# Nanobody substitutions against a Peptococcaceae nucleoid-associated protein

Target, a nucleoid-associated protein from Peptococcaceae: MLENLSGVIGDIQKVQEKLKQMTVEAGTEKGTVRVVLNGNQEIMEFYLDRDYLRKTPAEEIQNIIADVFGRAIKESKQMVKDEALKISNNLGLPNIPGLT

Starting nanobody (both chains are numbered sequentially): QVQLVESGGGLVQAGGSLRLSCVVSGSNFIPLIAGWYRQAPGKQRELVAAIAGGGITDYVDSVKGRFTISKDNAKKTVYLQMNSLKPEDTADYFCNLLAVSGRFLTVWGQGTQVTVSS

Here is the predicted structure of the unmutated complex.
């Protein structure tokens, strides 16, 4: 069996599963909009305050939702990057110019 | 989206050679490890050879000295040069890519059959 890369492949697969269980949260300061994503950028929770929705013009709501999701997606991608860096450092993977 | 397309399989006599190709399509991803796996009838899929983004390679013992994995970044292609083929190398061969594009991705090709006759 492969000694060096098979172990790294296994560790990457474990991190993929771990990331499905890890979450990030973004929202408005007053809690009127809130979203939770996992490490695969899947929506785990989405909250929108009913009174806020009723009292707020639709264009403003659209912009706020886009901002909240945008921030959550950015944080989820950063979480993935942090895990990838740990794999690179702990397992001695070279600095990666790769297949593209 | 990232897609893998294998080619180069076929029927060959024992002692012969084949070169498998795996063309990688798509953009906005960082490859980590590419590999060739094989699956013989009635057996589980096994890793045969792997190449990391930095060029480090690894092989299962049964193919060392006979198979060579390589890549051509300009052509976005991963190769498996298979020499001194044996009937026990008969299998479906699958290309696999582990990559990052906002998340970790695992991508498989559809496979290419290699049959080695005695």
């Amino acid at each position: 069996m492969l000694e060096n890369l098979s172990g790294v492949i296994g560790d990457i697969q474990k991190v993929q599963e771990k990331l499905k269980q890890m979450t990030v949260e973004a929202g408005t300061e007053k809690g009127t909009v809130r979203v939770v994503l996992n490490g695969n950028q899947e929506i785990m929770e989405f909250y929108l305050d009913r009174d806020y929705l009723r009292k707020t013009p639709a264009e403003e709501i659209q912009n706020i939702i886009a901002d909240v999701f945008g921030r959550a997606i950015k944080e989820s991608k950063q979480m993935v990057k942090d895990e990838a860096l740990k794999i690179s450092n702990n397992l001695g993977l070279p600095n990666i110019p790769g297949l593209t | 989206q990232v897609q893998l397309v294998e080619s180069g399989g076929g029927l060959v006599q024992a002692g012969g050679s084949l070169r498998l190709s795996c063309v990688v399509s798509g953009s906005n991803f960082i490859p980590l490890i590419a590999g060739w796996y094989r699956q013989a009838p009635g057996k589980q899929r096994e890793l045969v050879a792997a190449i990391a983004g930095g060029g480090i390679t690894d092989y299962v013992d049964s193919v060392k000295g006979r198979f060579t994995i390589s890549k051509d970044n300009a052509k976005k292609t991963v190769y498996l040069q298979m020499n001194s083929l044996k009937p026990e190398d008969t299998a479906d061969y699958f290309c696999n890519l582990l990559a990052v594009s906002g998340r970790f991705l695992t991508v498989w090709g559809q496979g290419t059959q290699v049959t080695v006759s005695s």

All structures and outcomes here are model predictions, untested by experiment.

## I33→V/L105→Y

Q: How does I33→V/L105→Y compare with the starting nanobody?

A: It ranks about level, so the start remains the incumbent, the best design so far. In CDR1, I33 rests against target V8 and I9, whereas the shorter valine only grazes V8 and I12. In CDR3, tyrosine loses leucine's faint contact with target Q16. The pose shifts, and new CDR2 contacts with target N4 and L5 may offset the losses.

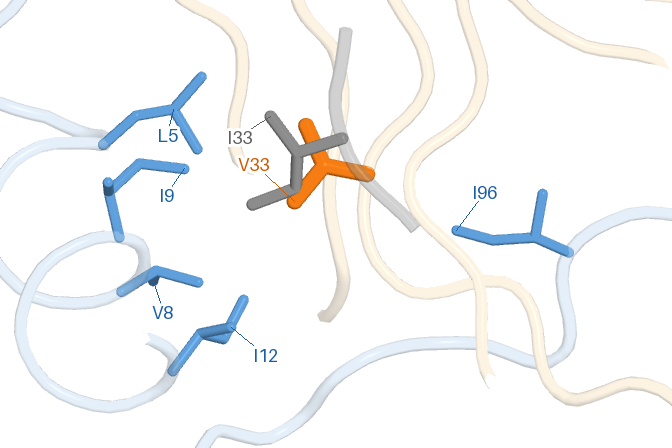
I33→V near target V8, I9 and I12, with the old side chain gray, the new one orange and target residues blue. Here and below, any dashes link polar atoms that lie close in one sampled model; a bond that most other predictions lack is treated as absent in the text.

## I56→R

Q: What does I56→R do in CDR2?

A: This mutant is predicted to bind better and becomes the incumbent. Isoleucine lies against target P94, while arginine hydrogen-bonds to the backbone of target L2. Binder A52 also gains contact with target L5, though D58 loses its bond to target N4. A long hydrogen-bond donor plausibly suits the exposed backbone at the target's N-terminus.

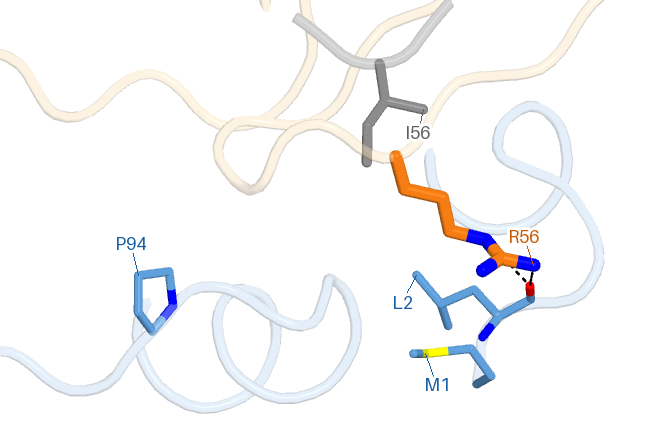
I56→R with target M1, L2 and P94.

## G54→L/R103→E

Q: How does the incumbent respond to G54→L/R103→E?

A: The mutant ranks far lower. CDR2 position 54 trades a glancing contact with target L93 for one with G92, and CDR3 position 103 still only skims target N40 and V80. These small differences do not explain the drop.

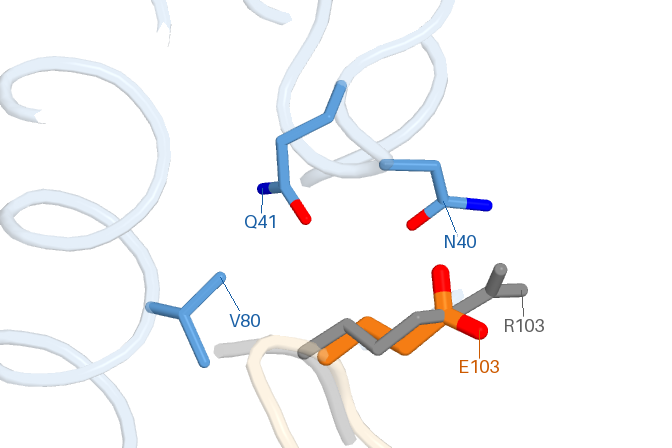
R103→E beside target N40, Q41 and V80.

## I33→Y/F104→A

Q: What follows when I33→Y/F104→A moves an aromatic ring from CDR3 to CDR1?

A: Predicted binding is about unchanged, and the incumbent stays. F104 spans both target helices, from I12 to L19 and V80 to I87, but alanine keeps only L19. Tyrosine adds target D11 and V15 while losing I9. The pose shifts, bringing binder I30 onto target A84 and L85, so CDR1 may be compensating for the missing ring.

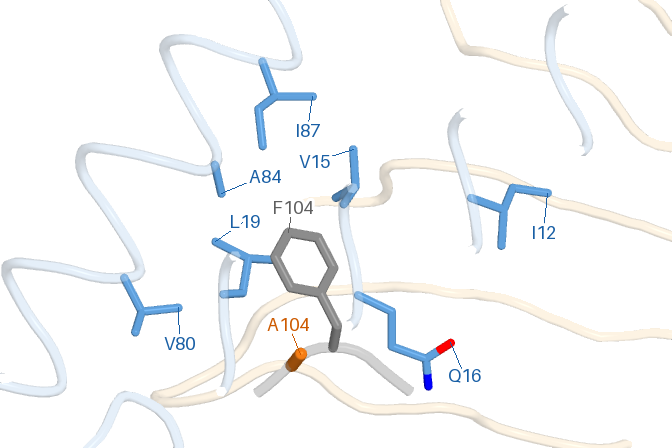
F104→A among target I12, V15, L19 and I87.

## G102→R/F104→M

Q: How does G102→R/F104→M fare in CDR3?

A: It is far less likely to bind, by the model. In the incumbent, the G102 backbone hydrogen-bonds to target Q41 and F104 covers the hydrophobic helix faces. The mutant cannot be placed reliably, leaving its contacts unknown and the two substitutions inseparable.

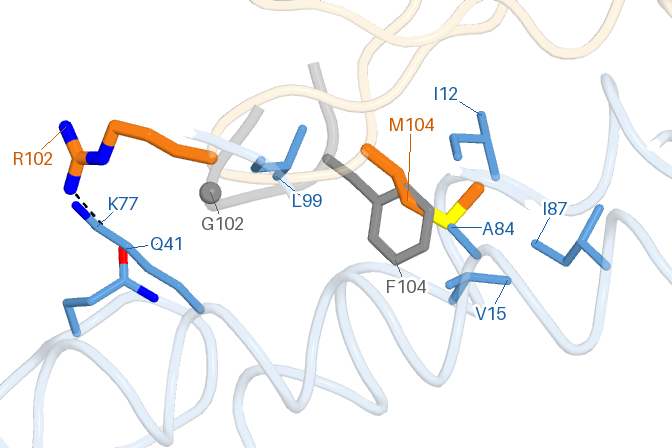
G102→R/F104→M with target I12, Q41, K77 and I87.

## I33→L/D58→F

Q: What is the effect of I33→L/D58→F?

A: The pair is expected to reduce affinity sharply. Leucine keeps target I9 and adds L5, but gives up V8, I12 and L91. In CDR2, phenylalanine lies against target N4 and L5 but cannot reproduce aspartate's hydrogen bond to the L5 backbone. Either loss could contribute.

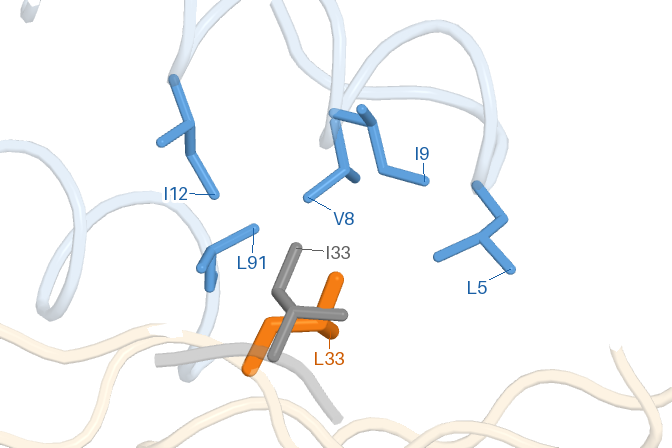
I33→L near target L5, V8, I9 and I12.

## D58→M

Q: What happens with D58→M alone?

A: The mutant is predicted to bind far worse, and no dependable pose emerges. Aspartate accepts a hydrogen bond from the backbone of target L5, near the start of a helix, where free amide groups suit a carboxylate. Methionine probably cannot fill that capping role.

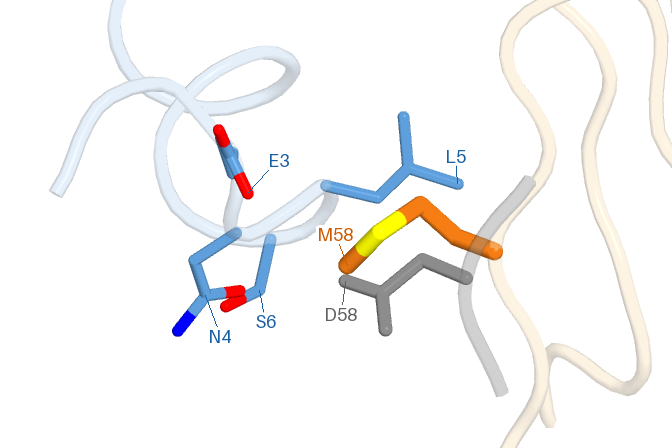
D58→M beside target E3, N4, L5 and S6.

## R56→L/R103→L

Q: Where does R56→L/R103→L rank?

A: It ranks lower than the incumbent. L56 touches target L2 without arginine's backbone hydrogen bond, while L103 sits more closely against target N40 and Q41. Nonpolar contact with these polar residues may not repay the lost bond, though neither substitution is isolated.

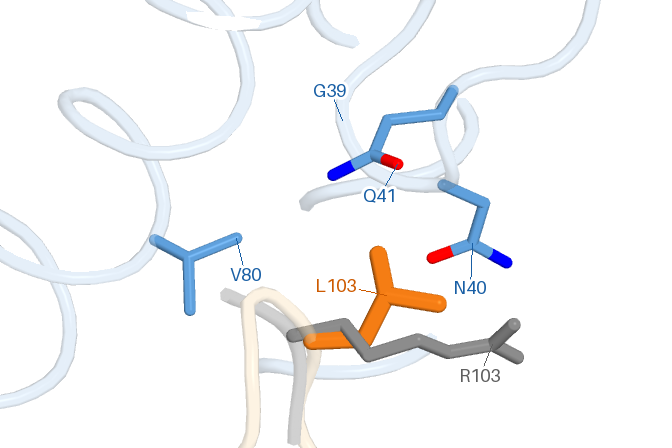
R103→L with target N40, Q41 and V80.

## R56→F/L105→M

Q: How does R56→F/L105→M affect predicted binding?

A: This mutant is predicted to bind worse. Phenylalanine exchanges the hydrogen bond to target L2 for contact with L5, and binder I33 loses target I12. Methionine, like leucine, merely brushes target Q16, so position 56 is the likelier cause.

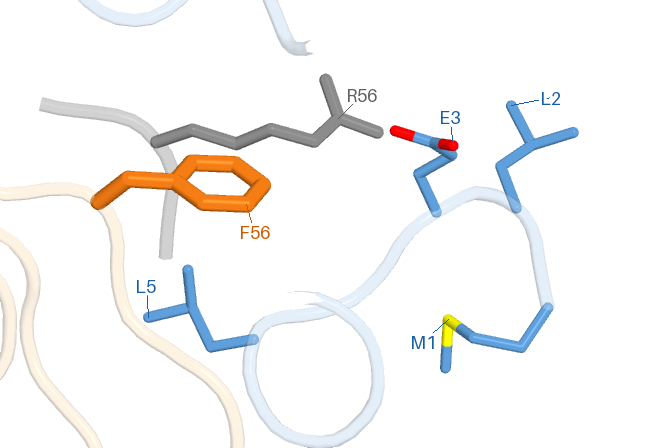
R56→F near target L2, E3 and L5.

## D58→G

Q: What comes of removing a side chain with D58→G?

A: The substitution is expected to reduce affinity. The hydrogen bond to target L5 disappears, leaving faint contact with L2 and L5. The pose shifts, and binder I33 loses target I9. The penalty is milder than with methionine, perhaps because glycine removes the carboxylate without adding awkward bulk.

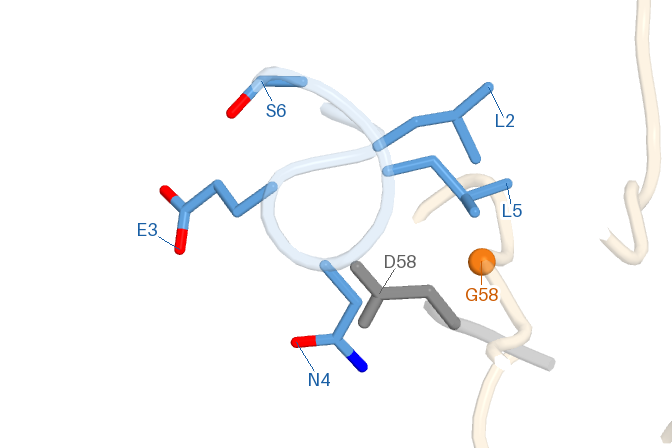
D58→G beside target L2, N4 and L5.

## R56→V/G102→Q

Q: How does R56→V/G102→Q compare with the incumbent?

A: The two rank about equally, and the incumbent is kept. Valine loses the bond to target L2 and hardly reaches L5. Q102 preserves the backbone bond to target Q41 and adds a hydrogen bond to K77, which may balance that loss.

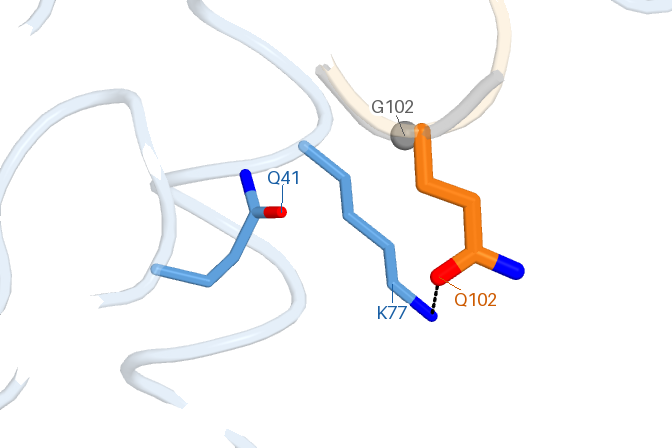
G102→Q with target Q41 and K77.

## G54→D/L98→R/V100→E/R103→I

Q: What does the model make of G54→D/L98→R/V100→E/R103→I?

A: It ranks the mutant far lower and finds no convincing pose. In the incumbent's CDR3, L98 contacts target I9 and I12, and V100 contacts target A84. Burying charges against these nonpolar residues could be costly, but the changes at the peripheral positions 54 and 103 may also matter.

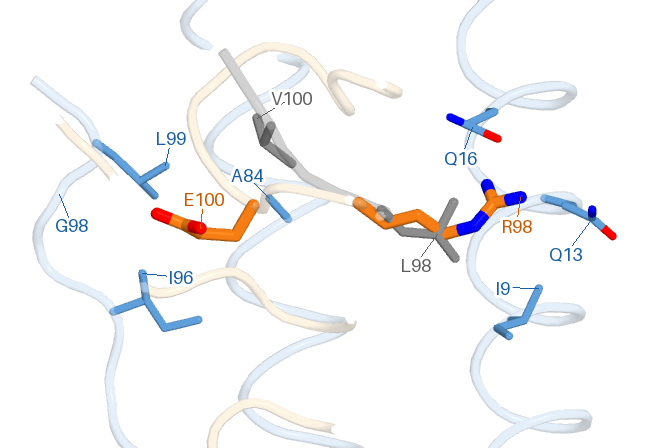
L98→R/V100→E near target I9, Q13, Q16 and A84.

## I33→N/G53→E

Q: How do the polar substitutions I33→N/G53→E fare?

A: The mutant is much less likely to bind, by the model, and its placement is uncertain. I33 lies among target V8, I9, I12 and L91, while G53 in CDR2 grazes target L93. These greasy surroundings probably offer an amide or carboxylate little in return for shedding water.

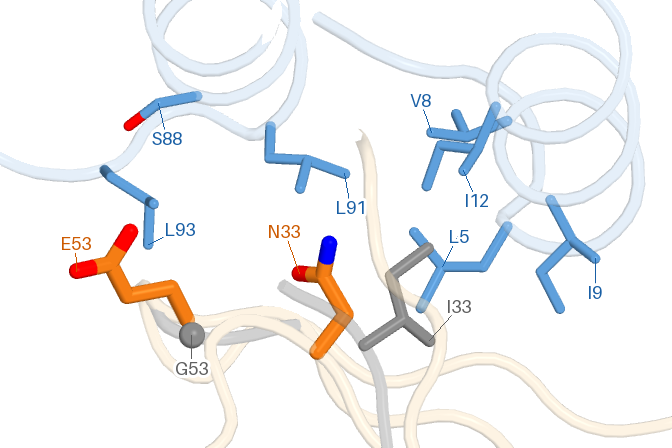
I33→N/G53→E, overlaid on the earlier design's pose, with target V8, I9, I12 and L93.

## L32→V/G102→S/R103→V/F104→R

Q: What results from L32→V/G102→S/R103→V/F104→R?

A: Binding is predicted to be far worse, with no trustworthy pose. The substitutions shorten L32, which meets target I12, and alter the CDR3 stretch running from target Q41 to the helices. Arginine in place of F104's hydrophobic ring is a plausible culprit, but it is not tested alone.

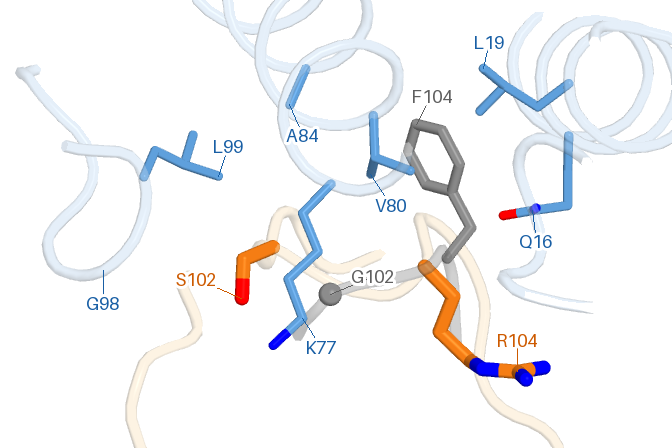
G102→S/F104→R near target Q16, L19, K77 and V80.

## L32→M

Q: What does L32→M change in CDR1?

A: The ranking barely moves, and the incumbent stands. Leucine contacts target I12, whereas methionine reaches target I87. One hydrophobic contact seems to stand in for another.

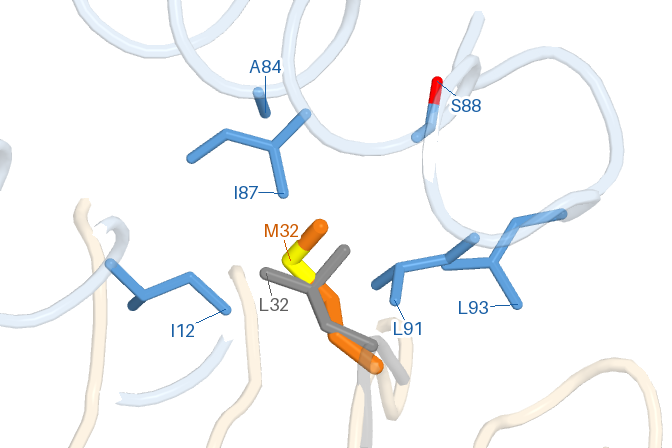
L32→M with target I12, I87 and L91.

## I33→F/R56→E/G102→S/R103→L

Q: Where does I33→F/R56→E/G102→S/R103→L fall?

A: It ranks far lower and yields no reliable complex. Glutamate cannot donate arginine's hydrogen bond to target L2, and phenylalanine may fit differently against target V8, I9 and I12. With 102 and 103 changing too, the cause remains unresolved.

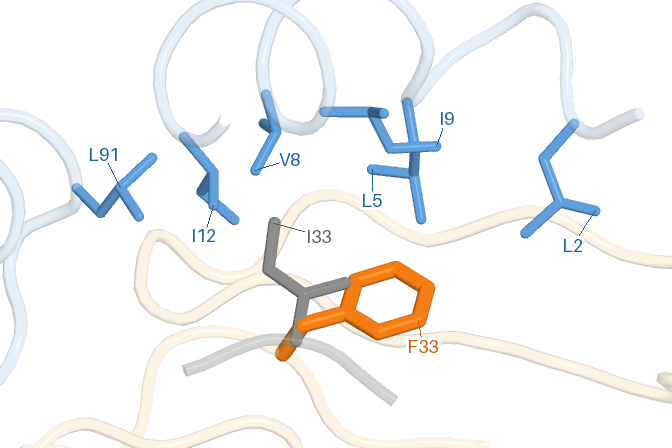
I33→F among target V8, I9, I12 and L91.

## L98→H/F104→M

Q: What is expected of L98→H/F104→M in CDR3?

A: The pair is expected to enhance affinity, and this mutant becomes the incumbent. Histidine keeps leucine's contacts with target I9 and I12 and adds the polar Q13. Methionine covers less than phenylalanine but retains target V15, Q16, L19 and I87, with a backbone hydrogen bond to Q16. Neither substitution earns sole credit, but M104 is evidently tolerated here, which casts suspicion on G102→R in the earlier pairing.

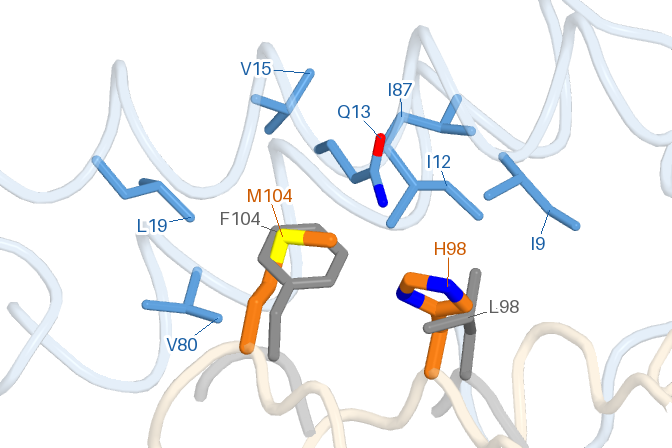
L98→H/F104→M with target I9, Q13, V15 and I87.

## G53→A/D58→E/H98→Y/S101→D

Q: How does G53→A/D58→E/H98→Y/S101→D compare with the incumbent?

A: It is predicted to bind better and takes over as incumbent. Glutamate preserves the hydrogen bond to the target L5 backbone and adds contact with N4. Tyrosine stays on target I9 and I12 and now hydrogen-bonds to Q13, while binder I33 regains target V8 and I12. Positions 53 and 101 make no lasting contact before or after, so 58 and 98 are the likelier contributors.

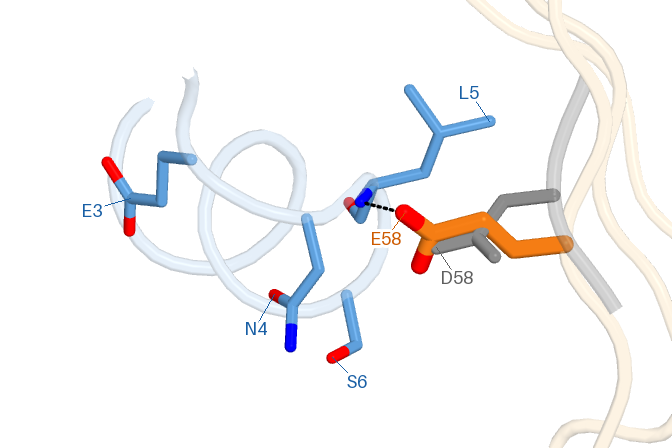
D58→E beside target E3, N4, L5 and S6.

## I33→F/A52→M/V100→I/R103→I

Q: What happens with the hydrophobic set I33→F/A52→M/V100→I/R103→I?

A: The mutant ranks far lower. F33 loses target V8, and M52 leaves target L5 for V8 and L93. I100 presses closer to target V80 and A84, while I103 keeps N40. The pose shifts, separating binder R56 from target L5 and E58 from N4, so added bulk may be displacing CDR2.

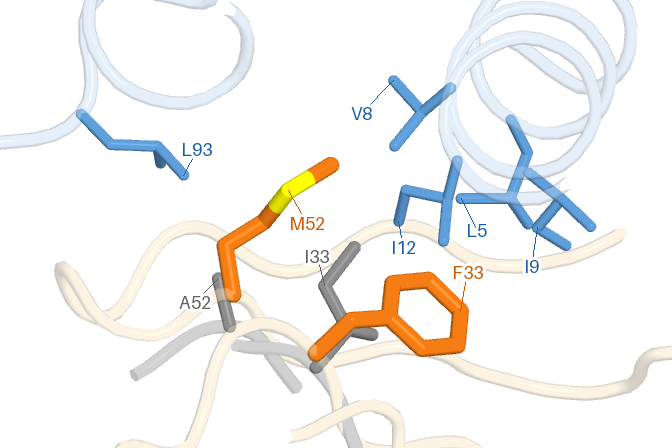
I33→F/A52→M near target L5, V8, I12 and L93.

## The final design

The best design carries G53→A/I56→R/D58→E/L98→Y/S101→D/F104→M. It is predicted to bind far better than the start, with a confidently modelled interface.

Final nanobody: QVQLVESGGGLVQAGGSLRLSCVVSGSNFIPLIAGWYRQAPGKQRELVAAIAAGGRTEYVDSVKGRFTISKDNAKKTVYLQMNSLKPEDTADYFCNLYAVDGRMLTVWGQGTQVTVSS

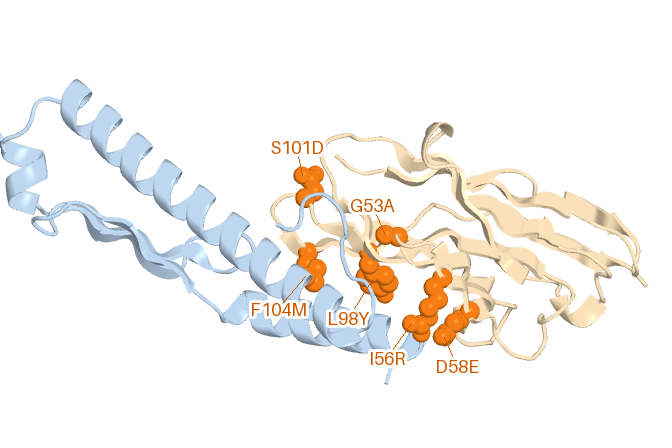
The final complex, with the target pale blue, the binder pale orange and side chains that differ from the start as orange spheres.

## What this target wants from a binder

The predictions favor hydrophobic coverage of the target's helices, edged by hydrogen bonds. Binder L32 and I33 cover target V8, I9 and I12, with small A50 and A52 against target L5. Position 104 suits methionine or phenylalanine against target V15, L19 and I87. At 98, tyrosine combines nonpolar contact with a bond to target Q13.

At the target's N-terminus, the model prefers a carboxylate at binder 58 to engage the L5 backbone, and arginine at 56, which finally bonds to the E3 backbone. The backbone of binder G102 holds target Q41, and T106 bonds to target Q16.

The clearest thing to avoid is losing the acid at 58. Charges facing the hydrophobic patch, asparagine at 33 and extra bulk at 52 also look unfavorable, although that evidence comes only from combined substitutions.